The target is a bacterial YCII-related domain-containing protein, possibly represented here by a single domain. Its site combines a helical surface, bearing leucine, methionine and glutamate side chains, with a strand and loop that carry two arginines.

Target sequence: MFILLLTYTAELAEIEPLMPAHMAWVEAHYHDGTFLISGRLVPRTGGVILARAASRDAVETLVAADPFTEAGVARYDVLEFMPSRTATGFENLLN

The binder is an antibody Fv, starting from: VH: QVQLVQSGAEVKKPGASVKVSCKAFGYTFTDYYIHWVRQAPGQGLEWVGWIRPENGETNYAQKFQGRVTMTRDTSISTAYMELSRLRSDDTAVYYCAREDFRKFAIDIWGQGTMVTVSS VL: DIQMTQSPSSVSASVGDRVTIACRASESIYEALNWYQQRPGKAPQLLIYAASNLQSGVPSRFSGSGSGTDFTLTINSLQPEDFATYYCQQSFLWTHTFGGGTKLEIK

This is the structural model for those sequences.
Amino acid sequence: MFILLLTYTAELAEIEPLMPAHMAWVEAHYHDGTFLISGRLVPRTGGVILARAASRDAVETLVAADPFTEAGVARYDVLEFMPSRTATGFENLLN
Amino acid sequence: QVQLVQSGAEVKKPGASVKVSCKAFGYTFTDYYIHWVRQAPGQGLEWVGWIRPENGETNYAQKFQGRVTMTRDTSISTAYMELSRLRSDDTAVYYCAREDFRKFAIDIWGQGTMVTVSS
Amino acid sequence: DIQMTQSPSSVSASVGDRVTIACRASESIYEALNWYQQRPGKAPQLLIYAASNLQSGVPSRFSGSGSGTDFTLTINSLQPEDFATYYCQQSFLWTHTFGGGTKLEIK
């Protein structure tokens, strides 16, 4: 299981035109089951994604394909963890 | 008790500038964005831009780029909007308003400042 | 920029009626839509954020729905104080946009 920490590294004027393409990339990975939950940081300096993937290499390939990464307007910090516990109703996150 | 209090009405000639102030009370000024929104008489709301008081970062609507400057003074919890090269269609009520980061929505509005531009 | 289109531009209704107001975005804004009420001569007030969340202190007769491009504000059992102008606003981008407004008038 991985935490993908997105940080914007460019001005908002360079980021906003890429939002539709970025969100299309996000939606594709919700659809394929890789992304489980995501959101905007508070304050809005980036985002966070919880992802299930086979390896760190798979995640690195995936984040490199984000339109934000391709345009050089943001970076990812990738944290790997092993899920061990969930709240009631979220047990499928352990699989 | 949470409120935004704006400076008084202004009458300006075309070509002049106006600077409107917005003082925050009852909350931590640097924790929230300040938006500026205007409303011409009998018209709808028009977003002008925002400032992040913590670091002074701004974002302006393209229509106002090059004519608007938003600043703040964190020591007195006050935001400012300056609009230059005024013309008659800049006549409007100008609101400052607080955005709650967690809602991504404006939750507190100032009382508005009428700016009249007439020759 | 994302354009926000409200319809109708005005509506006449009676106390006790159910009223719906539509807002359409020019592209997907997901759930990043807010609704504001402005009574004559007053500053706007937040009603609904993130498409469907009621702001604290707003009566339960107000509700919001929709996602993507099509959104609805609903007022069940209209009260005299609800005669106002209603605005939608997208917060998906940092550059925000308001809809043109819907004036709700007494019939």
């Amino acid at each position: 299981m991985f935490i993908l920490l997105l940080t914007y590294t460019a001005e908002l004027a360079e980021i906003e035109p890429l939002m539709p393409a970025h969100m299309a990339w996000v939606e594709a990975h919700y659809h394929d089951g890789t992304f489980l939950i995501s959101g905007r940081l508070v304050p809005r300096t980036g985002g966070v994604i919880l992802a299930r993937a086979a390896s760190r290499d798979a995640v690195e390939t995936l984040v490199a394909a984000d339109p934000f990464t391709e345009a050089g307007v943001a970076r990812y910090d990738v944290l790997e963890f092993m899920p061990s516990r969930t709240a009631t109703g979220f047990e499928n996150l352990l699989n | 008790q949470v409120q935004l209090v704006q400076s008084g009405a202004e009458v300006k000639k075309p070509g002049a500038s106006v600077k409107v102030s917005c003082k925050a009370f009852g909350y931590t000024f640097t924790d929230y964005y300040i938006h500026w929104v205007r409303q011409a008489p009998g018209q709808g709301l028009e977003w002008v831009g925002w400032i992040r008081p913590e670091n002074g970062e701004t974002n302006y609507a393209q229509k106002f780029q090059g004519r608007v400057t938003m600043t703040r003074d964190t020591s007195i919890s006050t935001a400012y909007m300056e609009l230059s090269r005024l013309r008659s269609d800049d006549t409007a009520v100008y609101y400052c308003a607080r955005e709650d980061f967690r809602k991504f929505a404006i939750d507190i509005w100032g009382q508005g400042t009428m700016v009249t531009v007439s020759s | 920029d994302i354009q926000m289109t409200q319809s109708p531009s005005s509506v006449s209704a009676s106390v006790g009626d159910r009223v719906t107001i539509a807002c359409r975005a020019s592209e997907s804004i997901y759930e990043a839509l807010n609704w504001y009420q402005q009574r004559p001569g007053k500053a706007p007030q937040l009603l609904i954020y993130a498409a469907s969340n009621l702001q604290s202190g707003v009566p339960s007769r107000f509700s919001g729905s929709g996602s993507g491009t099509d959104f609805t504000l609903t007022i069940n059992s209209l009260q005299p104080e609800d005669f106002a102008t209603y605005y939608c606003q997208q917060s998906f981008l940092w550059t925000h946009t308001f809809g043109g407004g819907t004036k709700l008038e007494i019939k």

All structures and binding effects described here are computed, and none has been measured. Numbering is sequential along each chain. Binder residues are marked VH or VL, and unmarked residues belong to the target. Each mutant is built from and compared with the reference, the best design up to that point.

## Mutant 1: VH 33 and VL 94

Serine in place of VH Tyr33, with phenylalanine in place of VL Trp94, gives a large predicted loss. The tryptophan lies against Tyr8, Leu12, Ile15, Glu16, Met19 and Arg44, while the tyrosine only grazes Arg44. Both side chains shrink, but the mutant has no reliable modelled pose, and neither edit can be blamed alone.

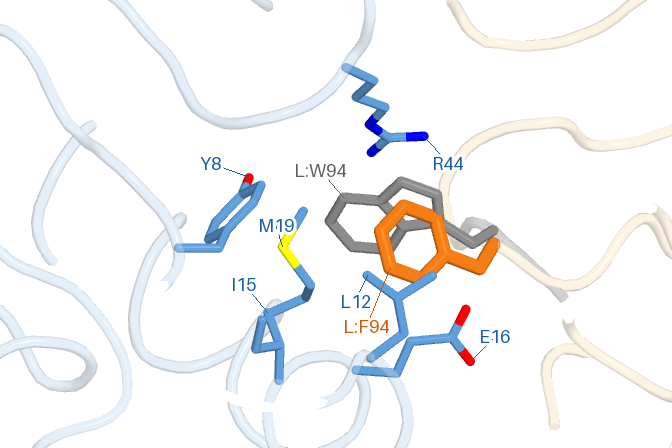
Phenylalanine (orange) in place of VL Trp94 (gray), overlaid on the reference pose, with target residues in blue, including Leu12, Glu16 and Arg44. Dashes in these pictures mark polar contacts in a single prediction; the text goes by what most predictions agree on, which may be fewer bonds.

## Mutant 2: VL 94 and 95

A large predicted loss follows from tyrosine in place of VL Trp94 and aspartate in place of VL Thr95. The threonine hydrogen-bonds to Glu16 through both backbone and side chain. The new contacts are uncertain, but aspartate may repel that glutamate.

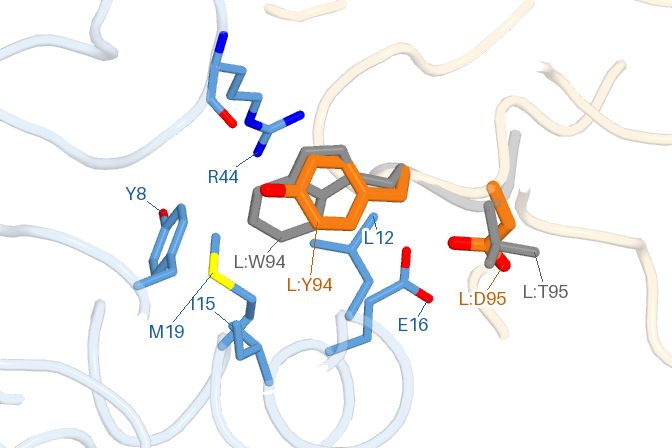
Tyrosine at VL 94 and aspartate at VL 95, overlaid on the reference pose near Leu12, Glu16 and Met19.

## Mutant 3: VH 33 and VL 93

With arginine in place of VH Tyr33 and isoleucine in place of VL Leu93, the predicted loss is large. The leucine rests on Glu16 and Met19 in the reference, and the mutant cannot be placed with confidence. Positive charge near Arg44 could be responsible, as could isoleucine's branching close to the backbone.

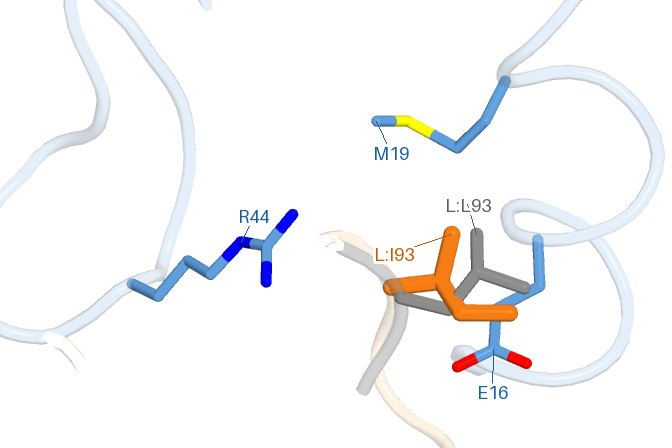
Isoleucine at VL 93, overlaid on the reference pose with Glu16, Met19 and Arg44.

## Mutant 4: VH 101 and 104

Glutamate in place of VH Phe101 and aspartate in place of VH Phe104 bring a large predicted gain. In this third VH binding loop, the first ring lies on Val42 and Pro43, and the second on Arg40 and Arg44. The glutamate keeps the Val42 and Pro43 contacts and adds a hydrogen bond to the Arg44 backbone, while the aspartate forms a salt bridge with Arg40.

Carboxylates probably suit this basic patch better than rings because they both offset its charge and accept hydrogen bonds. The edits share the credit, and both pass into the new reference.

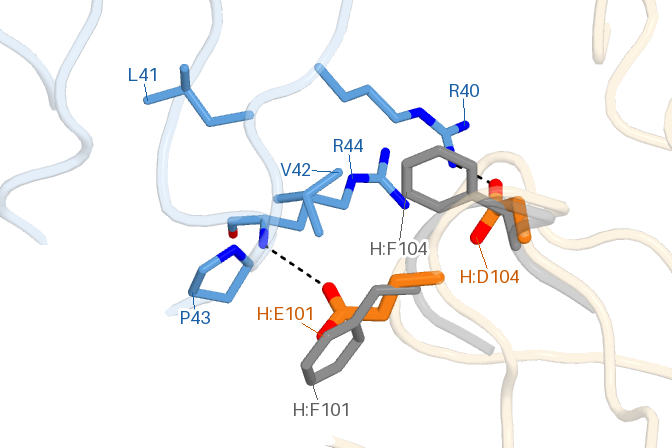
Glutamate at VH 101 and aspartate at VH 104, with the target segment from Arg40 to Arg44.

## Mutant 5: VH 104 and VL 93

Serine in place of VH Asp104, paired with histidine in place of VL Leu93, produces a large predicted loss. No dependable pose emerges, but serine cannot keep the salt bridge to Arg40, and the more polar histidine may be a poorer neighbour for Met19.

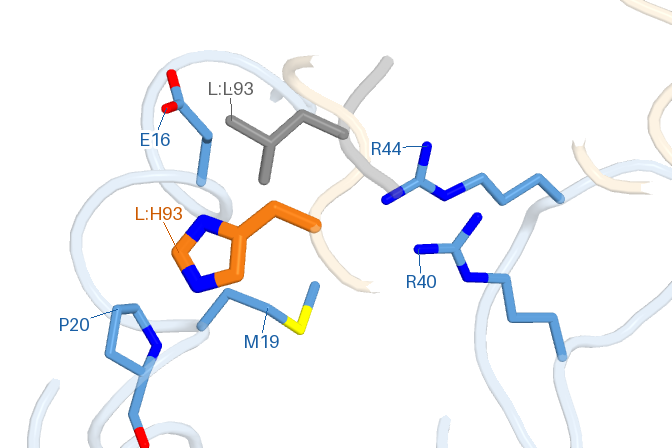
Histidine at VL 93, shown with Glu16, Met19 and Pro20.

## Mutant 6: VL 92 and 94

The predicted loss is large for valine in place of VL Phe92 together with methionine in place of VL Trp94. The phenylalanine covers Met19 and Met23, and its backbone hydrogen-bonds to Arg40 and Arg44. Removing two rings plausibly leaves the helical surface poorly covered, although the mutant's placement is unresolved.

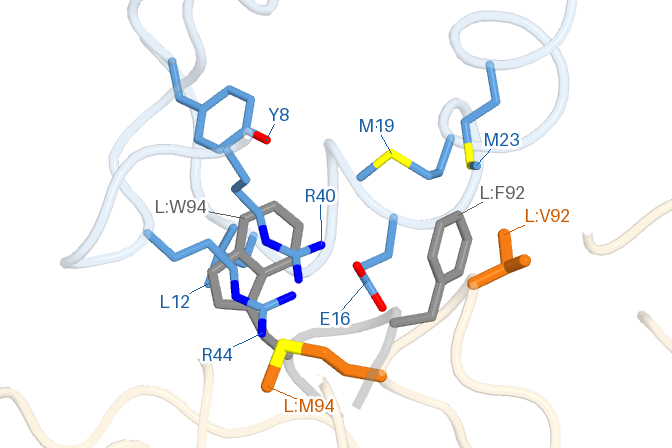
Valine at VL 92 and methionine at VL 94, with Leu12, Glu16, Met19 and Met23.

## Mutant 7: VH 57 and VL 92

Aspartate in place of VH Glu57 and lysine in place of VL Phe92 lead to a large predicted loss. The glutamate only brushes Leu12, so suspicion falls on trading a ring for a charge beside Met19 and Met23. There is no trustworthy pose to confirm this.

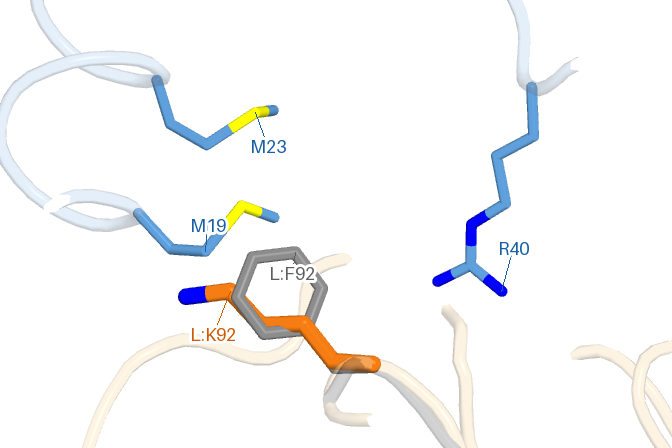
Lysine at VL 92, overlaid on the reference pose with Met19, Met23 and Arg40.

## Mutant 8: VL 91 and 94

Putting isoleucine in place of VL Ser91 and glutamine in place of VL Trp94 causes a large predicted loss. The serine's backbone hydrogen-bonds to Arg40. The new geometry is uncertain, but a branched side chain might disturb that bond, and glutamine offers little of tryptophan's nonpolar surface.

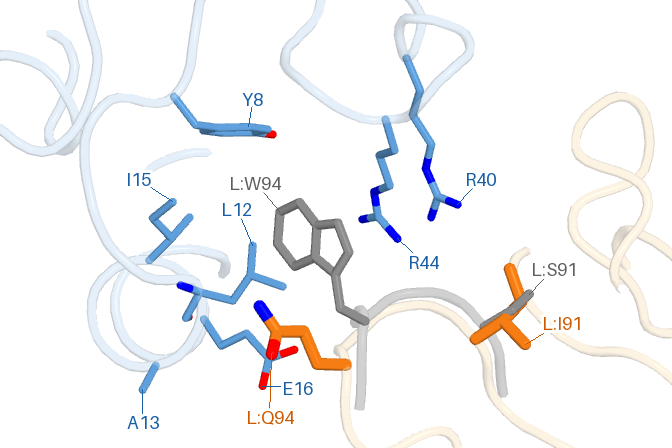
Isoleucine at VL 91 and glutamine at VL 94, overlaid on the reference pose with Leu12, Glu16 and Arg40.

## Mutant 9: VH 57 and VL 94

Isoleucine in place of VH Glu57, with alanine in place of VL Trp94, gives a large predicted loss. The complex is not reliably modelled, though a methyl group is unlikely to fill the tryptophan's space among Tyr8, Leu12 and Ile15. The isoleucine's share is unknown.

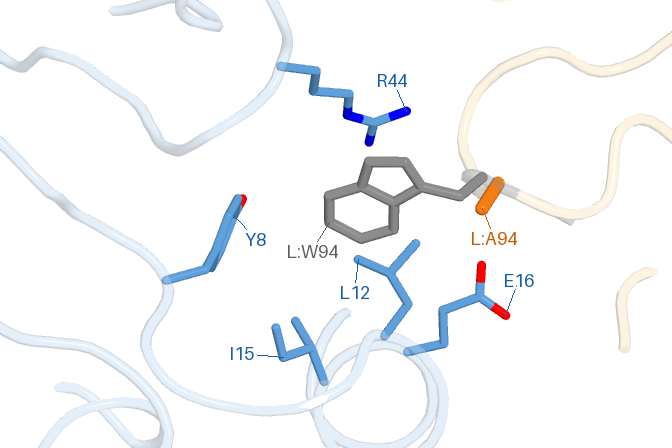
Alanine at VL 94, overlaid on the reference pose with Tyr8, Leu12 and Ile15.

## Mutant 10: VL 91 and 94

For tryptophan in place of VL Ser91 and lysine in place of VL Trp94, the result is a large predicted loss. No clear binding arrangement remains. The added ring may crowd the approach to Arg40, while lysine would bring like charge toward Arg44.

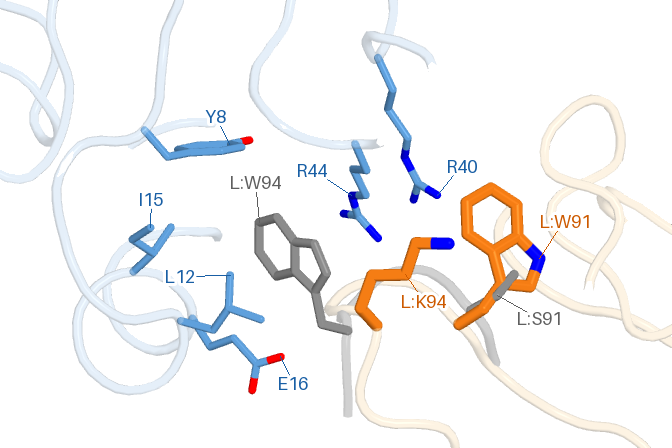
Tryptophan at VL 91 and lysine at VL 94, overlaid on the reference pose with Glu16, Arg40 and Arg44.

## Mutant 11: VL 92 and 93

A large predicted loss accompanies glutamate in place of VL Phe92 and asparagine in place of VL Leu93. Both original side chains touch Met19. Polar groups are costly to strip of water against methionine, which may explain the result, though the new contacts cannot be assigned.

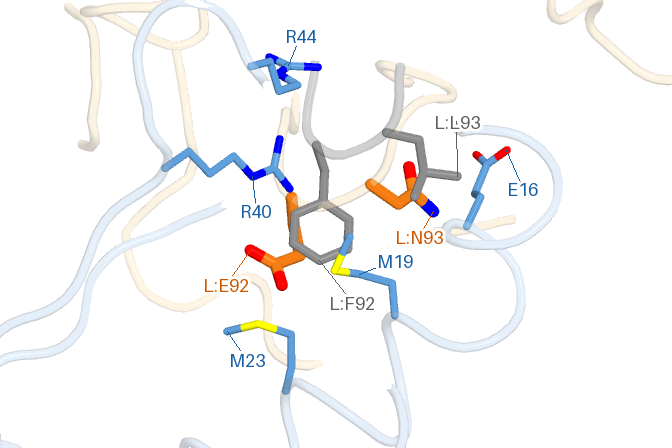
Glutamate at VL 92 and asparagine at VL 93, with Glu16, Met19 and Met23.

## Mutant 12: VL 32 and 94

Tyrosine in place of VL Ala32 and phenylalanine in place of VL Trp94 yield a predicted gain. Where alanine scarcely reaches Arg40, tyrosine lies against it, a pairing that can benefit from attraction between a ring and a cation. The phenylalanine keeps the contacts with Leu12 and Arg44 and adds Met19 and Arg40. It gives up Tyr8, Ile15 and Glu16, including the backbone hydrogen bond to that glutamate.

The surroundings adjust too. VH Tyr33 settles on Leu12, and VH Glu57 hydrogen-bonds to the Leu12 backbone while approaching the like charge of Glu11. VH Arg52 leaves Pro43, VH Asn59 leaves Leu12, and VL Tyr30 loses a hydrogen bond to Glu27.

The same phenylalanine appears in mutant 1, which suggests that the loss there stems from the accompanying serine or the different background. Both edits enter the reference, their separate contributions unknown.

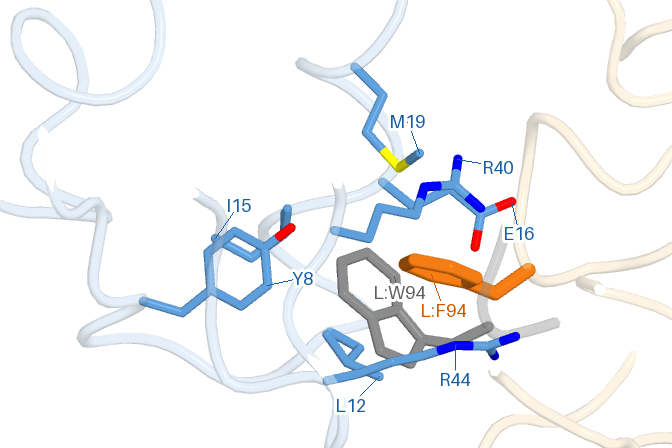
Phenylalanine in place of VL Trp94, with Leu12, Met19, Arg40 and Arg44.

## Mutant 13: VH 99 and VL 30

With glutamine in place of VH Glu99 and isoleucine in place of VL Tyr30, there is a large predicted loss. The glutamate forms a salt bridge with Arg44, whereas the similarly sized but neutral glutamine makes no lasting contact. Isoleucine retains the tyrosine's contact with Met23 but misses Glu27.

VH Tyr33 and VH Glu57 also lose their interactions with Leu12. New backbone hydrogen bonds from VL Phe92 and VL Leu93 to Arg44, and the return of VH Arg52 to Pro43, do not compensate. The missing charge is a likely contributor, though it is not tested alone.

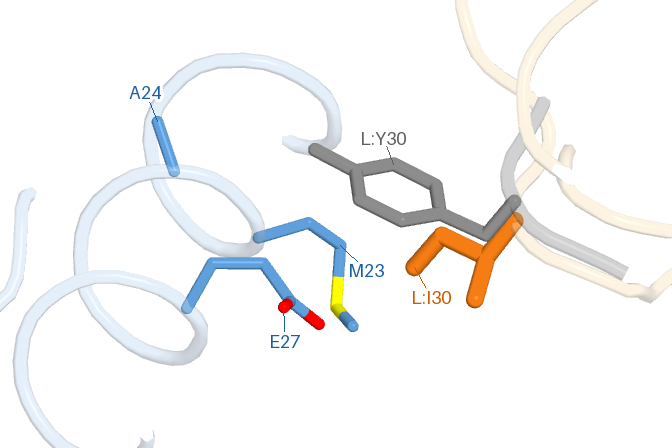
Isoleucine at VL 30, with Met23, Ala24 and Glu27.

## Mutant 14: VL 91 and 94

Lysine in place of VL Ser91 and arginine in place of VL Phe94 incur a large predicted loss. Both original residues contact Arg40, and the ring also meets Arg44. Repulsion from these arginines is a reasonable inference, although the mutant's pose is undetermined.

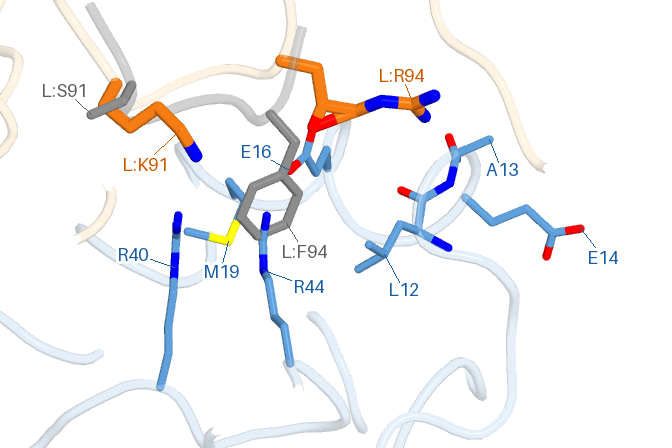
Lysine at VL 91 and arginine at VL 94, with Glu16, Met19, Arg40 and Arg44.

## Mutant 15: VL 32 and 94

Glycine in place of VL Tyr32, with leucine in place of VL Phe94, results in a predicted loss. Glycine has no persistent contact to replace the tyrosine's with Arg40. Leucine touches Arg44 and hydrogen-bonds to Glu16 through its backbone, but does not cover Leu12, Met19 or Arg40. VL Ser91 also loses its bond to Arg40, and VH Glu101 its packing against Val42 and Arg44, suggesting a generally looser fit.

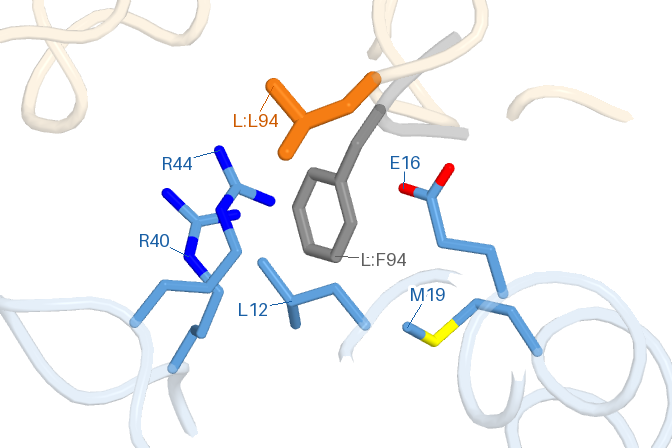
Leucine at VL 94, with Leu12, Glu16, Met19, Arg40 and Arg44.

## What the target asks of a binder

The best design overall is mutant 12, a large predicted gain over the start. It carries forward VH Glu101, VH Asp104, VL Tyr32 and VL Phe94.

Its sequence: VH: QVQLVQSGAEVKKPGASVKVSCKAFGYTFTDYYIHWVRQAPGQGLEWVGWIRPENGETNYAQKFQGRVTMTRDTSISTAYMELSRLRSDDTAVYYCAREDERKDAIDIWGQGTMVTVSS VL: DIQMTQSPSSVSASVGDRVTIACRASESIYEYLNWYQQRPGKAPQLLIYAASNLQSGVPSRFSGSGSGTDFTLTINSLQPEDFATYYCQQSFLFTHTFGGGTKLEIK

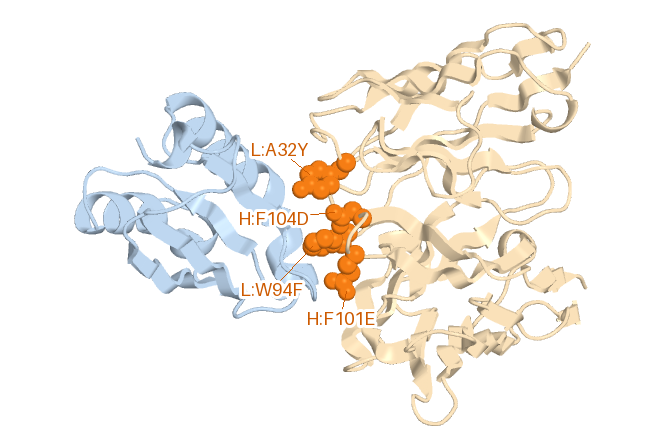
The final complex, with the target pale blue, the binder pale orange and the side chains changed from the start as orange spheres.

The predictions favor acidic side chains facing the target's arginines. In the final model, VH Glu99, VH Glu101 and VH Asp104 all form salt bridges with Arg44, and the aspartate also pairs with Arg40. Aromatic rings at VL 32 and VL 94 lie against Arg40, which the backbones of VL Ser91 and VL Phe92 hold by hydrogen bonds.

Along the helical surface, the favored residues are largely aromatic or nonpolar: VL Tyr30, VL Phe92, VL Leu93 and VL Phe94 over the methionines, and VH Tyr33 and VH Trp50 on Leu12. VL Thr95 supplies a neutral hydrogen-bonding partner for Glu16.

Because every mutant carries two edits, these patterns are firmer than any rule for one position. The predictions argue against neutralizing the VH acids that face Arg40 and Arg44, adding positive charge near those arginines, enlarging VL Ser91, putting polar side chains at VL 92 or VL 93, and giving up the ring at VL 94.